Researcher: A leucine on a strand of the target, a bacterial DUF1488 domain-containing protein, lies against the helices and loop of a 77-residue minibinder.

The target sequence is MKFNDVVVNREHRFSIGVEEDSGRYYVSIPVNNGLVDYEEYYEIDRAAFERYRLQPELALDLVMRARRRDADELLIVKPGTRRGEPI

The starting binder is SNIDIGYPTHSDMEELVRAMRENRERLERLAREHGILDLFRELLEVLEDLVETGVPPIRPEPHVLELLRIIQAVRNQ

In silico complex, binder last:
């Protein structure tokens, strides 16, 4: 897998991008598991990607769901044993 | 695409995991002597998961950085 951020929203700590090997689009959030920071990637469709790319604040509803662990069905990468908490 | 702020590349992470696996018995003995065996095992599991994904930048906690230095020292032997 190769994740390429297209937009980085530093204020709200999320990114929007494309996973290059599959062509899947994502919103990602940083998490910390007590050892390292890393990213969780949530799949979105092309229409959402284009909307969020042009107006990133529209992704905030998904970002807040992701922080509550209410969007796990969209995870491109399954959580490991030591899953991080949202930063 | 965004530019990493100086964190390891995916290739660096693969080499780190390989070094941990190839030197596991020695590293676990050193980790046990330093009272950090559980930290070593947890770190290996996390890094293996991150290598699988081709993960973006890792920012290790300060106590993890010391363990990473030990791993690099053993790798260079």
């Amino acid at each position: 897998m190769k994740f390429n951020d297209v937009v980085v929203n530093r204020e709200h700590r999320f990114s929007i991008g494309v996973e290059e090997d599959s062509g899947r689009y994502y919103v990602s959030i940083p998490v910390n598991n007590g050892l390292v920071d890393y990213e969780e990637y949530y799949e979105i469709d092309r229409a959402a990607f284009e909307r969020y790319r042009l107006q990133p604040e529209l992704a905030l509803d998904l970002v807040m769901r992701a922080r509550r662990r209410d969007a796990d069905e969209l995870l491109i990468v399954k959580p490991g044993t030591r899953r991080g908490e949202p930063i | 695409s965004n530019i990493d702020i100086g964190y390891p590349t995916h290739s660096d992470m693969e080499e780190l995991v390989r070094a941990m696996r190839e030197n596991r018995e020695r590293l676990e003995r050193l980790a046990r002597e330093h009272g950090i065996l559980d930290l070593f095992r947890e770190l290996l599991e996390v890094l293996e998961d991150l290598v699988e994904t081709g993960v973006p930048p890792i920012r290790p906690e300060p106590h993890v950085l010391e363990l990473l230095r030990i791993i690099q020292a053993v790798r260079n032997q």

How do they meet?

Modeller: That leucine, target Leu35, touches binder Leu39, Glu61 and Val64. In the binder's loop, Arg59 and Glu61 form backbone hydrogen bonds with target Asp37 and Leu35, while Glu42 on helix 2 makes a salt bridge with target Arg82. All structures and outcomes here come from computation, and none is measured. Each variant is compared with the reference, the best design so far.

Researcher: What happens with valine 46 to isoleucine and glutamate 61 to aspartate?

Modeller: Computed binding goes down. In the reference, Val46 on helix 2 rests against target Arg82, and Glu61 hydrogen-bonds to target Asn32. The shorter aspartate may not reach, but the variant has no reliable pose, and either change could be responsible.

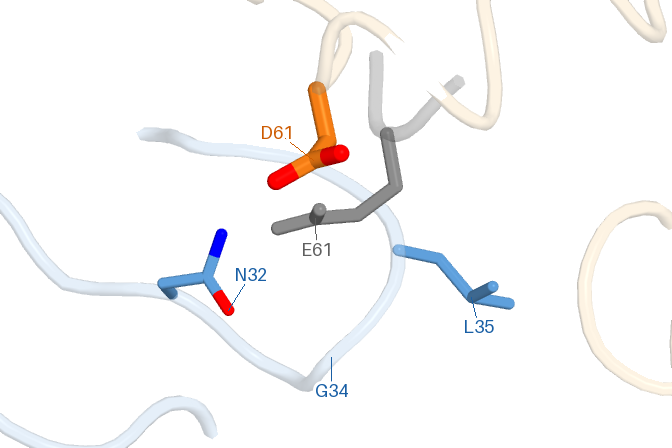
Glutamate 61 to aspartate, with the old side chain gray, the new one orange, and target Asn32, Gly34 and Leu35 blue. These views use one predicted model apiece and draw its polar contacts as dashes; a bond that most other predictions lack is treated as absent in the text.

Researcher: And arginine 59 to histidine with histidine 63 to threonine?

Modeller: The predicted effect is negative. Arg59 lies along target Asp37, while His63 on helix 3 only grazes target Gly34 and Leu35. The variant cannot be placed with confidence, so the cause stays open.

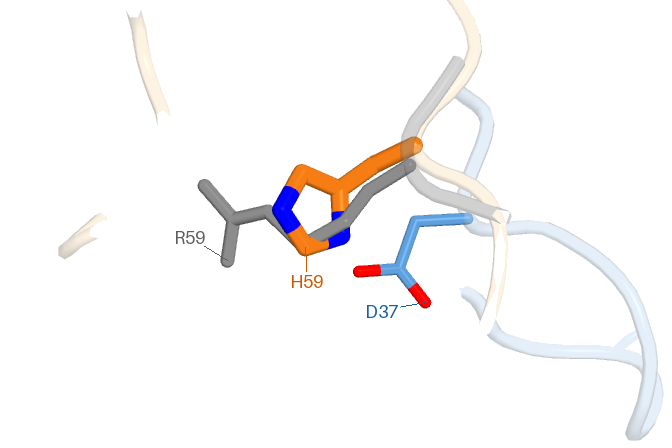
Arginine 59 to histidine, beside target Asp37.

Researcher: What about asparagine 2 to threonine and leucine 43 to isoleucine?

Modeller: Predicted binding is about the same. Asn2, near the binder's start, has no steady target contact, and Leu43 on helix 2 just brushes target Leu35, so there may be little to lose. The new pose is uncertain, and neither change is kept.

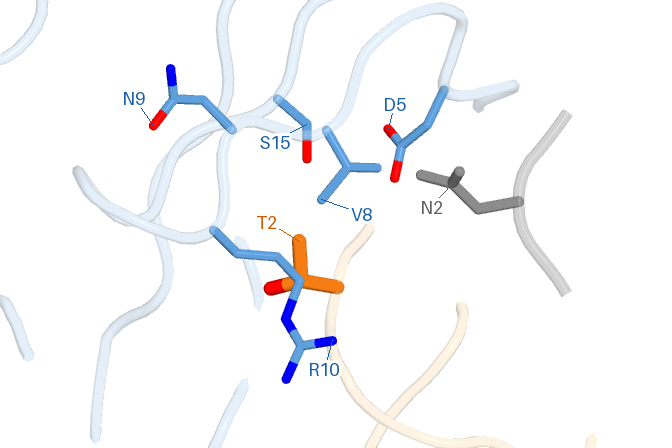
Asparagine 2 to threonine, laid onto the reference pose, with target Asp5, Val8, Asn9, Arg10 and Ser15.

Researcher: Arginine 26 to glutamate, together with glutamate 61 to serine?

Modeller: This is expected to be a weaker binder, and its pose is unresolved. Arg26 on helix 1 has no lasting target contact, which casts suspicion on position 61. Serine may be too small to cover target Leu35 as glutamate does.

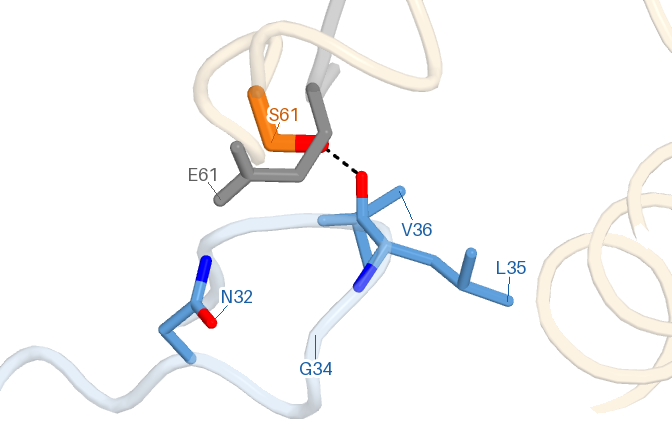
Glutamate 61 to serine, with target Asn32, Gly34, Leu35 and Val36.

Researcher: How do proline 56 to tryptophan and isoleucine 58 to lysine fare?

Modeller: Computed binding hardly moves. These loop positions give up their packing against target Tyr41 and Val36. In exchange, Lys58 gains a salt bridge to target Glu39 and a backbone bond to Asp37, while binder Val55 and Pro57 settle on target Tyr38 and Val36. Gains and losses may cancel, and the reference stays.

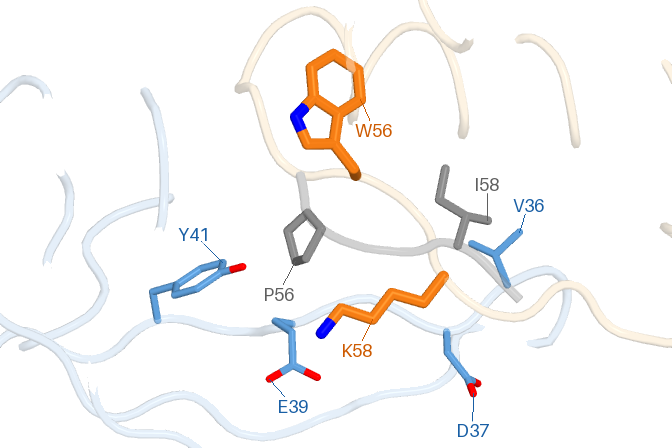
Isoleucine 58 to lysine and proline 56 to tryptophan, with target Val36, Asp37, Glu39 and Tyr41.

Researcher: What does glutamate 42 to leucine do alone?

Modeller: It is predicted to impair binding. Leucine cannot make the salt bridge to target Arg82, and no dependable pose emerges. Removing that polar partner without a substitute is a plausible cost.

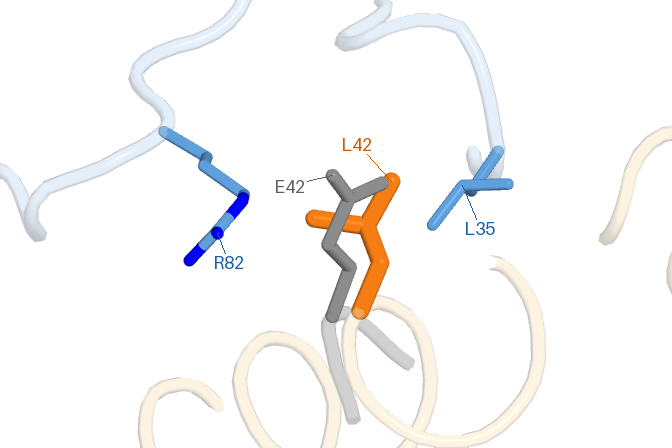
Glutamate 42 to leucine, near target Leu35 and Arg82.

Researcher: And valine 46 to histidine?

Modeller: Computed binding drops. Valine fits against target Arg82, where a larger, more polar ring may sit poorly. That is an inference, since the variant's placement is uncertain.

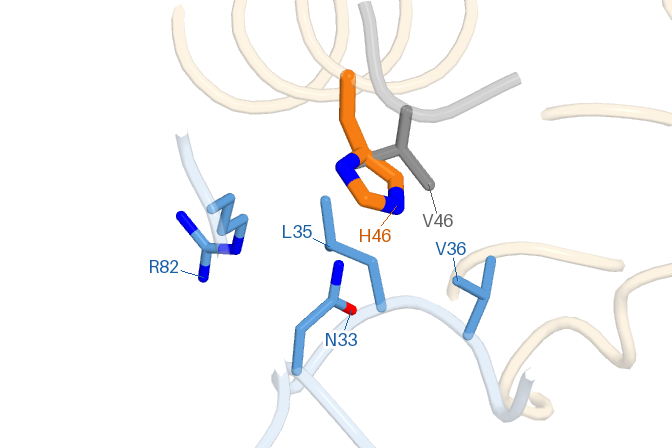
Valine 46 to histidine, with target Asn33, Leu35, Val36 and Arg82.

Researcher: What about leucine 50 to phenylalanine?

Modeller: That is predicted to strengthen binding. Leu50 on helix 2 touches target Tyr38, and phenylalanine reaches Val36 as well, suggesting that the broad ring covers this hydrophobic patch better. Binder Pro57 replaces Ile58 against target Val36, binder Val46 meets target Leu35, and binder Asp49 hydrogen-bonds to the backbone of target Thr81. This becomes the reference.

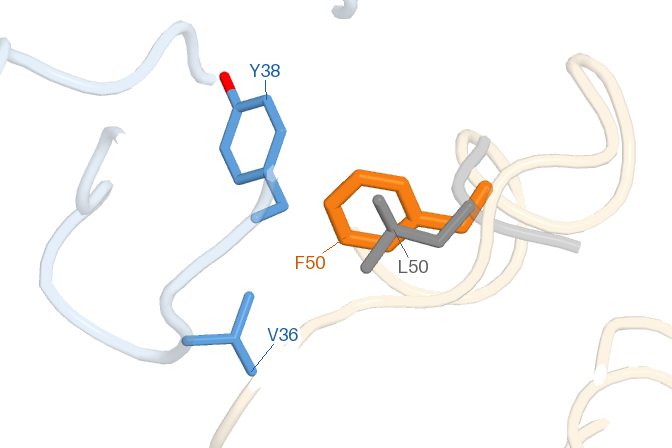
Leucine 50 to phenylalanine, with target Val36 and Tyr38.

Researcher: Glutamate 61 to methionine with histidine 63 to tyrosine?

Modeller: The predicted effect is positive. Met61 loses the hydrogen bond to target Asn32 but keeps the backbone bond and packing with Leu35, and it removes a negative charge from beside target Asp37. Tyr63 leans on target Leu35 and hydrogen-bonds to the Gly34 backbone. Binder Ile58 returns to target Val36 in place of Pro57, losing contacts with target Asp37 and Glu39. Less repulsion and the tyrosine's bond could each contribute, and both changes carry forward.

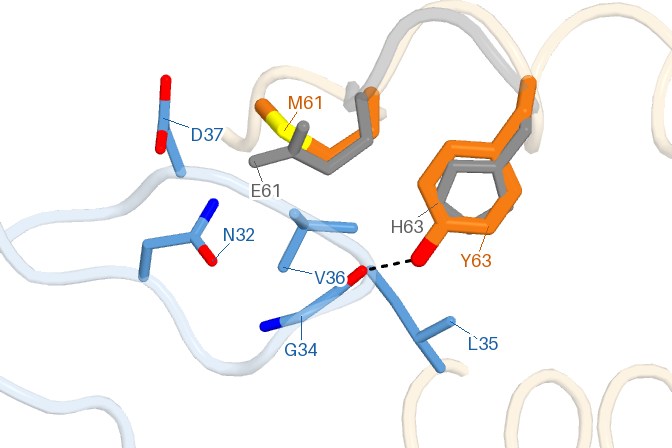
Glutamate 61 to methionine and histidine 63 to tyrosine, with target Asn32, Gly34, Leu35, Val36 and Asp37.

Researcher: How about tyrosine 7 to asparagine and proline 57 to glycine?

Modeller: Computed binding goes up sharply, which the direct contacts do not explain. Both positions lie in loops: before and after, 7 has no steady contact and 57 only skims target Tyr38. Elsewhere, binder Val55 gains packing on target Tyr38 and binder Leu39 on target Leu35, while binder Val46 and Tyr63 lose theirs on that leucine. Glycine might let the loop settle, but its effect is not isolated. Both changes enter the reference.

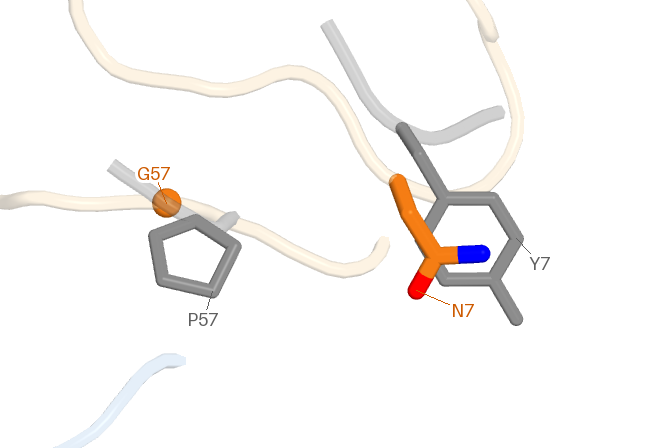
Proline 57 to glycine and tyrosine 7 to asparagine, with no target residue near enough to draw.

Researcher: Leucine 43 to aspartate, plus isoleucine 58 to valine?

Modeller: This is expected to be a much weaker binder. Val58 still touches target Val36, and Asp43 stays against target Leu35, adding a salt bridge to Arg82. However, the pose shifts: binder Met13, Val46 and Leu47 gain contacts, while Leu39 leaves target Leu35 and Asp49 leaves target Gly80 and Thr81. Pressing a charge against a leucine may cost more than the salt bridge returns.

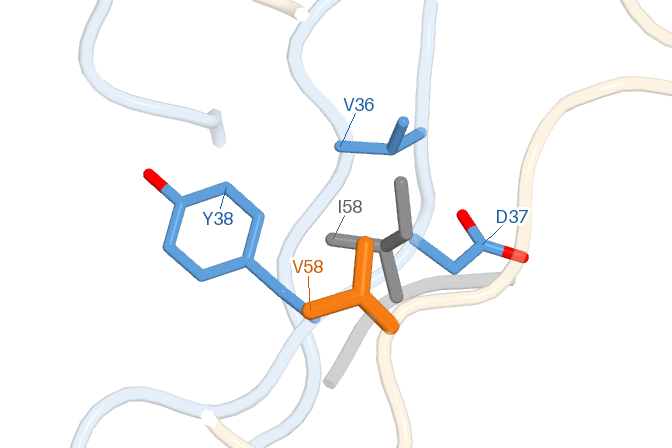
Isoleucine 58 to valine, with target Val36, Asp37 and Tyr38.

Researcher: What does arginine 59 to glutamate do?

Modeller: The predicted effect is neutral, so Arg59 stays. The backbone bond to target Asp37 survives even though glutamate brings a like charge close. This position seems to work mainly through its backbone.

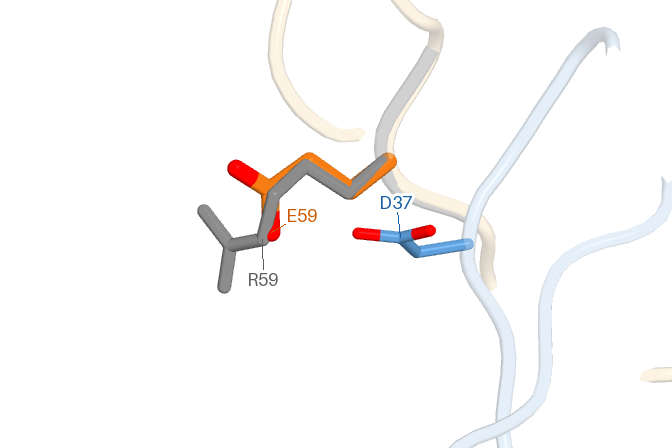
Arginine 59 to glutamate, beside target Asp37.

Researcher: And proline 56 to phenylalanine with proline 60 to tryptophan?

Modeller: They are predicted to weaken binding greatly, with no trustworthy pose. Pro56 normally nestles against target Phe3 and Tyr41, while Pro60 lightly touches target Leu35 and Val36. Proline restricts the backbone, so the loop may lose its shape. An earlier variant tolerates tryptophan at 56, which points tentatively to position 60.

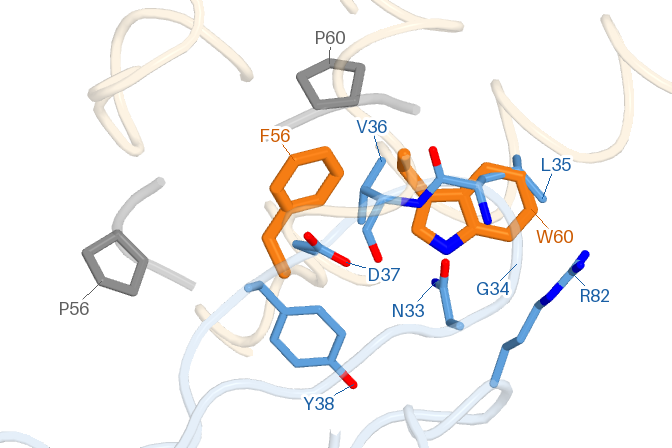
Proline 56 to phenylalanine and proline 60 to tryptophan, laid onto the reference pose, with target Asn33 through Tyr38 and Arg82.

Researcher: Leucine 39 to tryptophan and proline 60 to histidine?

Modeller: Computed binding falls steeply, and the binder's placement is unclear. Tryptophan on helix 2 may be too bulky where Leu39 meets target Leu35, or the loop may miss its proline. This variant cannot separate the two.

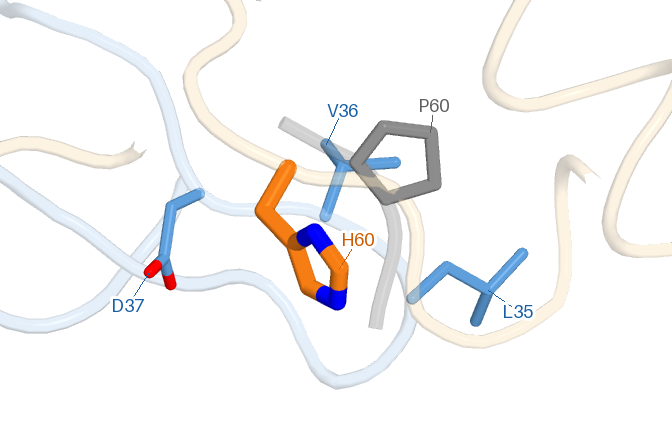
Proline 60 to histidine, laid onto the reference pose, with target Leu35, Val36 and Asp37.

Researcher: What about glutamate 42 to tyrosine?

Modeller: Predicted binding holds roughly level. Tyr42 trades the salt bridge for packing against target Leu35 and Arg82, and binder Glu45 takes over the bridge. Binder Asp49 also adds contacts with target Thr81 and the Arg82 backbone. Such compensation may explain why tyrosine is tolerated and leucine is not, although their references differ. Glu42 is retained.

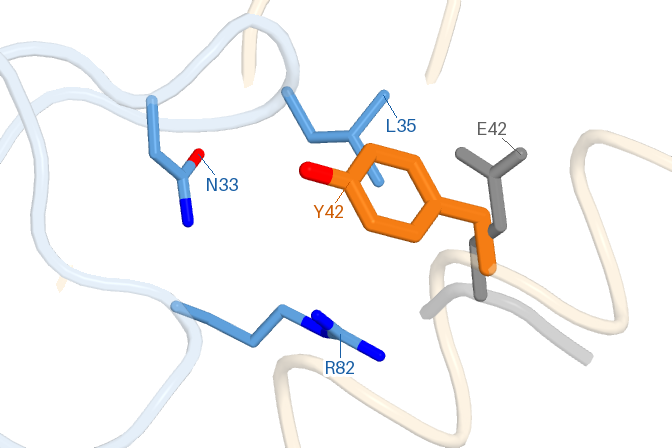
Glutamate 42 to tyrosine, with target Asn33, Leu35 and Arg82.

Researcher: Aspartate 49 to histidine with valine 64 to alanine?

Modeller: The pair is predicted to impair binding. On helix 2, His49 hydrogen-bonds to the target backbone at Lys78 and Gly80 instead of Thr81. On helix 3, Ala64 scarcely reaches target Leu35. Binder Leu39 and Leu43 also lose that leucine, though Tyr63 gains it, and binder Val55 leaves target Tyr38. Thinner hydrophobic packing is a likely cause, but neither change can be singled out.

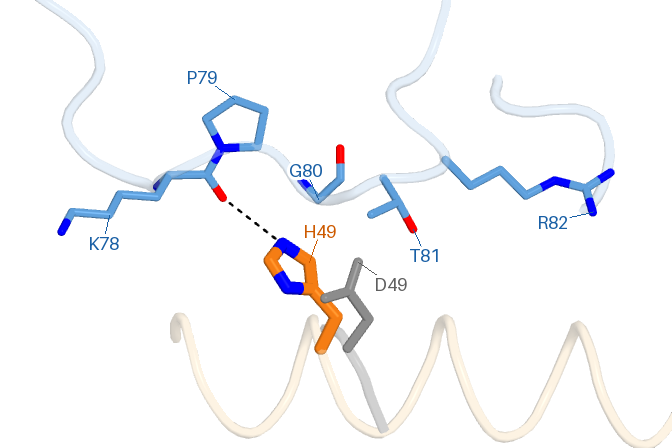
Aspartate 49 to histidine, with target Lys78 through Arg82.

Researcher: How do threonine 53 to leucine and methionine 61 to leucine fare?

Modeller: Computed binding is essentially unchanged. At the end of helix 2, Leu53 rests on target Lys78, which threonine only grazes. Leu61 keeps the backbone bond and packing with target Leu35, touching Gly34 instead of Val36 and Asp37. Binder Val46 replaces Leu39 and Leu43 against target Leu35, and binder Asp49 slips off target Gly80. The exchange appears even, and the reference stays.

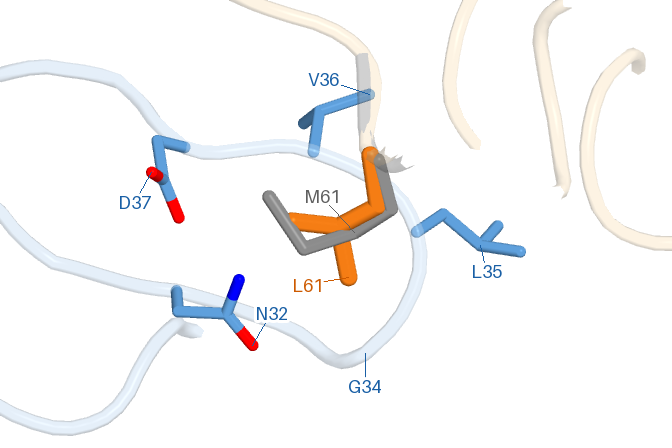
Methionine 61 to leucine, with target Asn32 and Gly34 through Asp37.

Researcher: And valine 55 to methionine with proline 60 to lysine?

Modeller: The predicted effect is strongly negative, and no pose is reliable. Methionine may fit poorly where the loop's Val55 meets target Tyr38. Still, every variant replacing Pro60 fares far worse, suggesting a structural role, although each also carries another change.

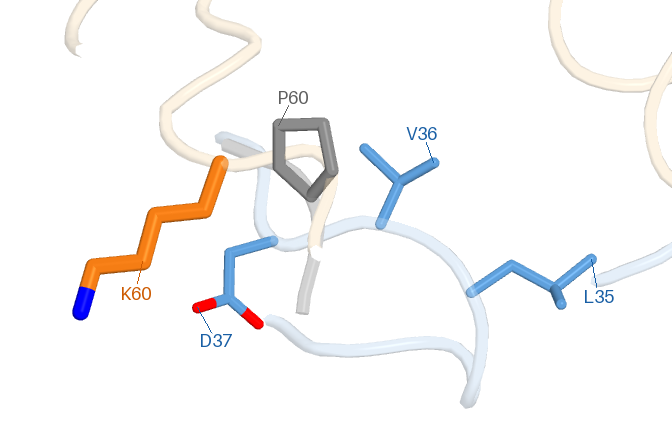
Proline 60 to lysine, with target Leu35, Val36 and Asp37.

Researcher: Which design comes out best overall?

Modeller: The one combining leucine 50 to phenylalanine, glutamate 61 to methionine, histidine 63 to tyrosine, tyrosine 7 to asparagine and proline 57 to glycine. It is expected to be a far stronger binder than the start, and its interface is modelled with confidence.

Its sequence is SNIDIGNPTHSDMEELVRAMRENRERLERLAREHGILDLFRELLEVLEDFVETGVPGIRPMPYVLELLRIIQAVRNQ

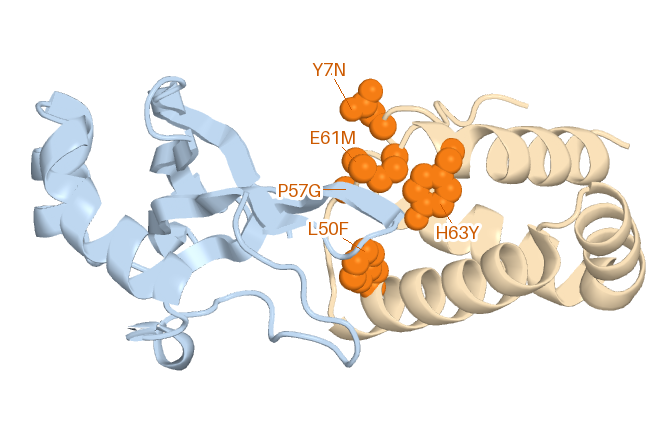
The final complex, with the target pale blue, the binder pale orange and the side chains that differ from the start as orange spheres.

Researcher: So what does this target want from a binder?

Modeller: The predictions favor hydrophobic cover over target Leu35, Val36 and Tyr38. Binder Leu39, Leu43 and Val64 surround the leucine, while an aromatic ring at 50 spans the valine and tyrosine, supported by binder Val55 and Ile58. Binder Pro56 covers target Phe3 and Tyr41.

They also favor a loop that pairs its backbone with the target strand at binder positions 59 and 61. Either charge is tolerated at 59, and a sizeable nonpolar residue suits 61, alongside a tyrosine at 63 that bonds to target Gly34. Glycine at 57 and asparagine at 7 are favored as a pair. On the polar side, binder Asp49 holds the backbone of target Thr81, and an acid at binder position 42 or 45 partners target Arg82.

The predictions argue against histidine at 46 and leucine at 42. With less certainty, because the changes come in pairs, they also argue against a charge at 43, great bulk at 39, short polar residues at 61, a smaller residue at 64, and replacing the binder's Pro60.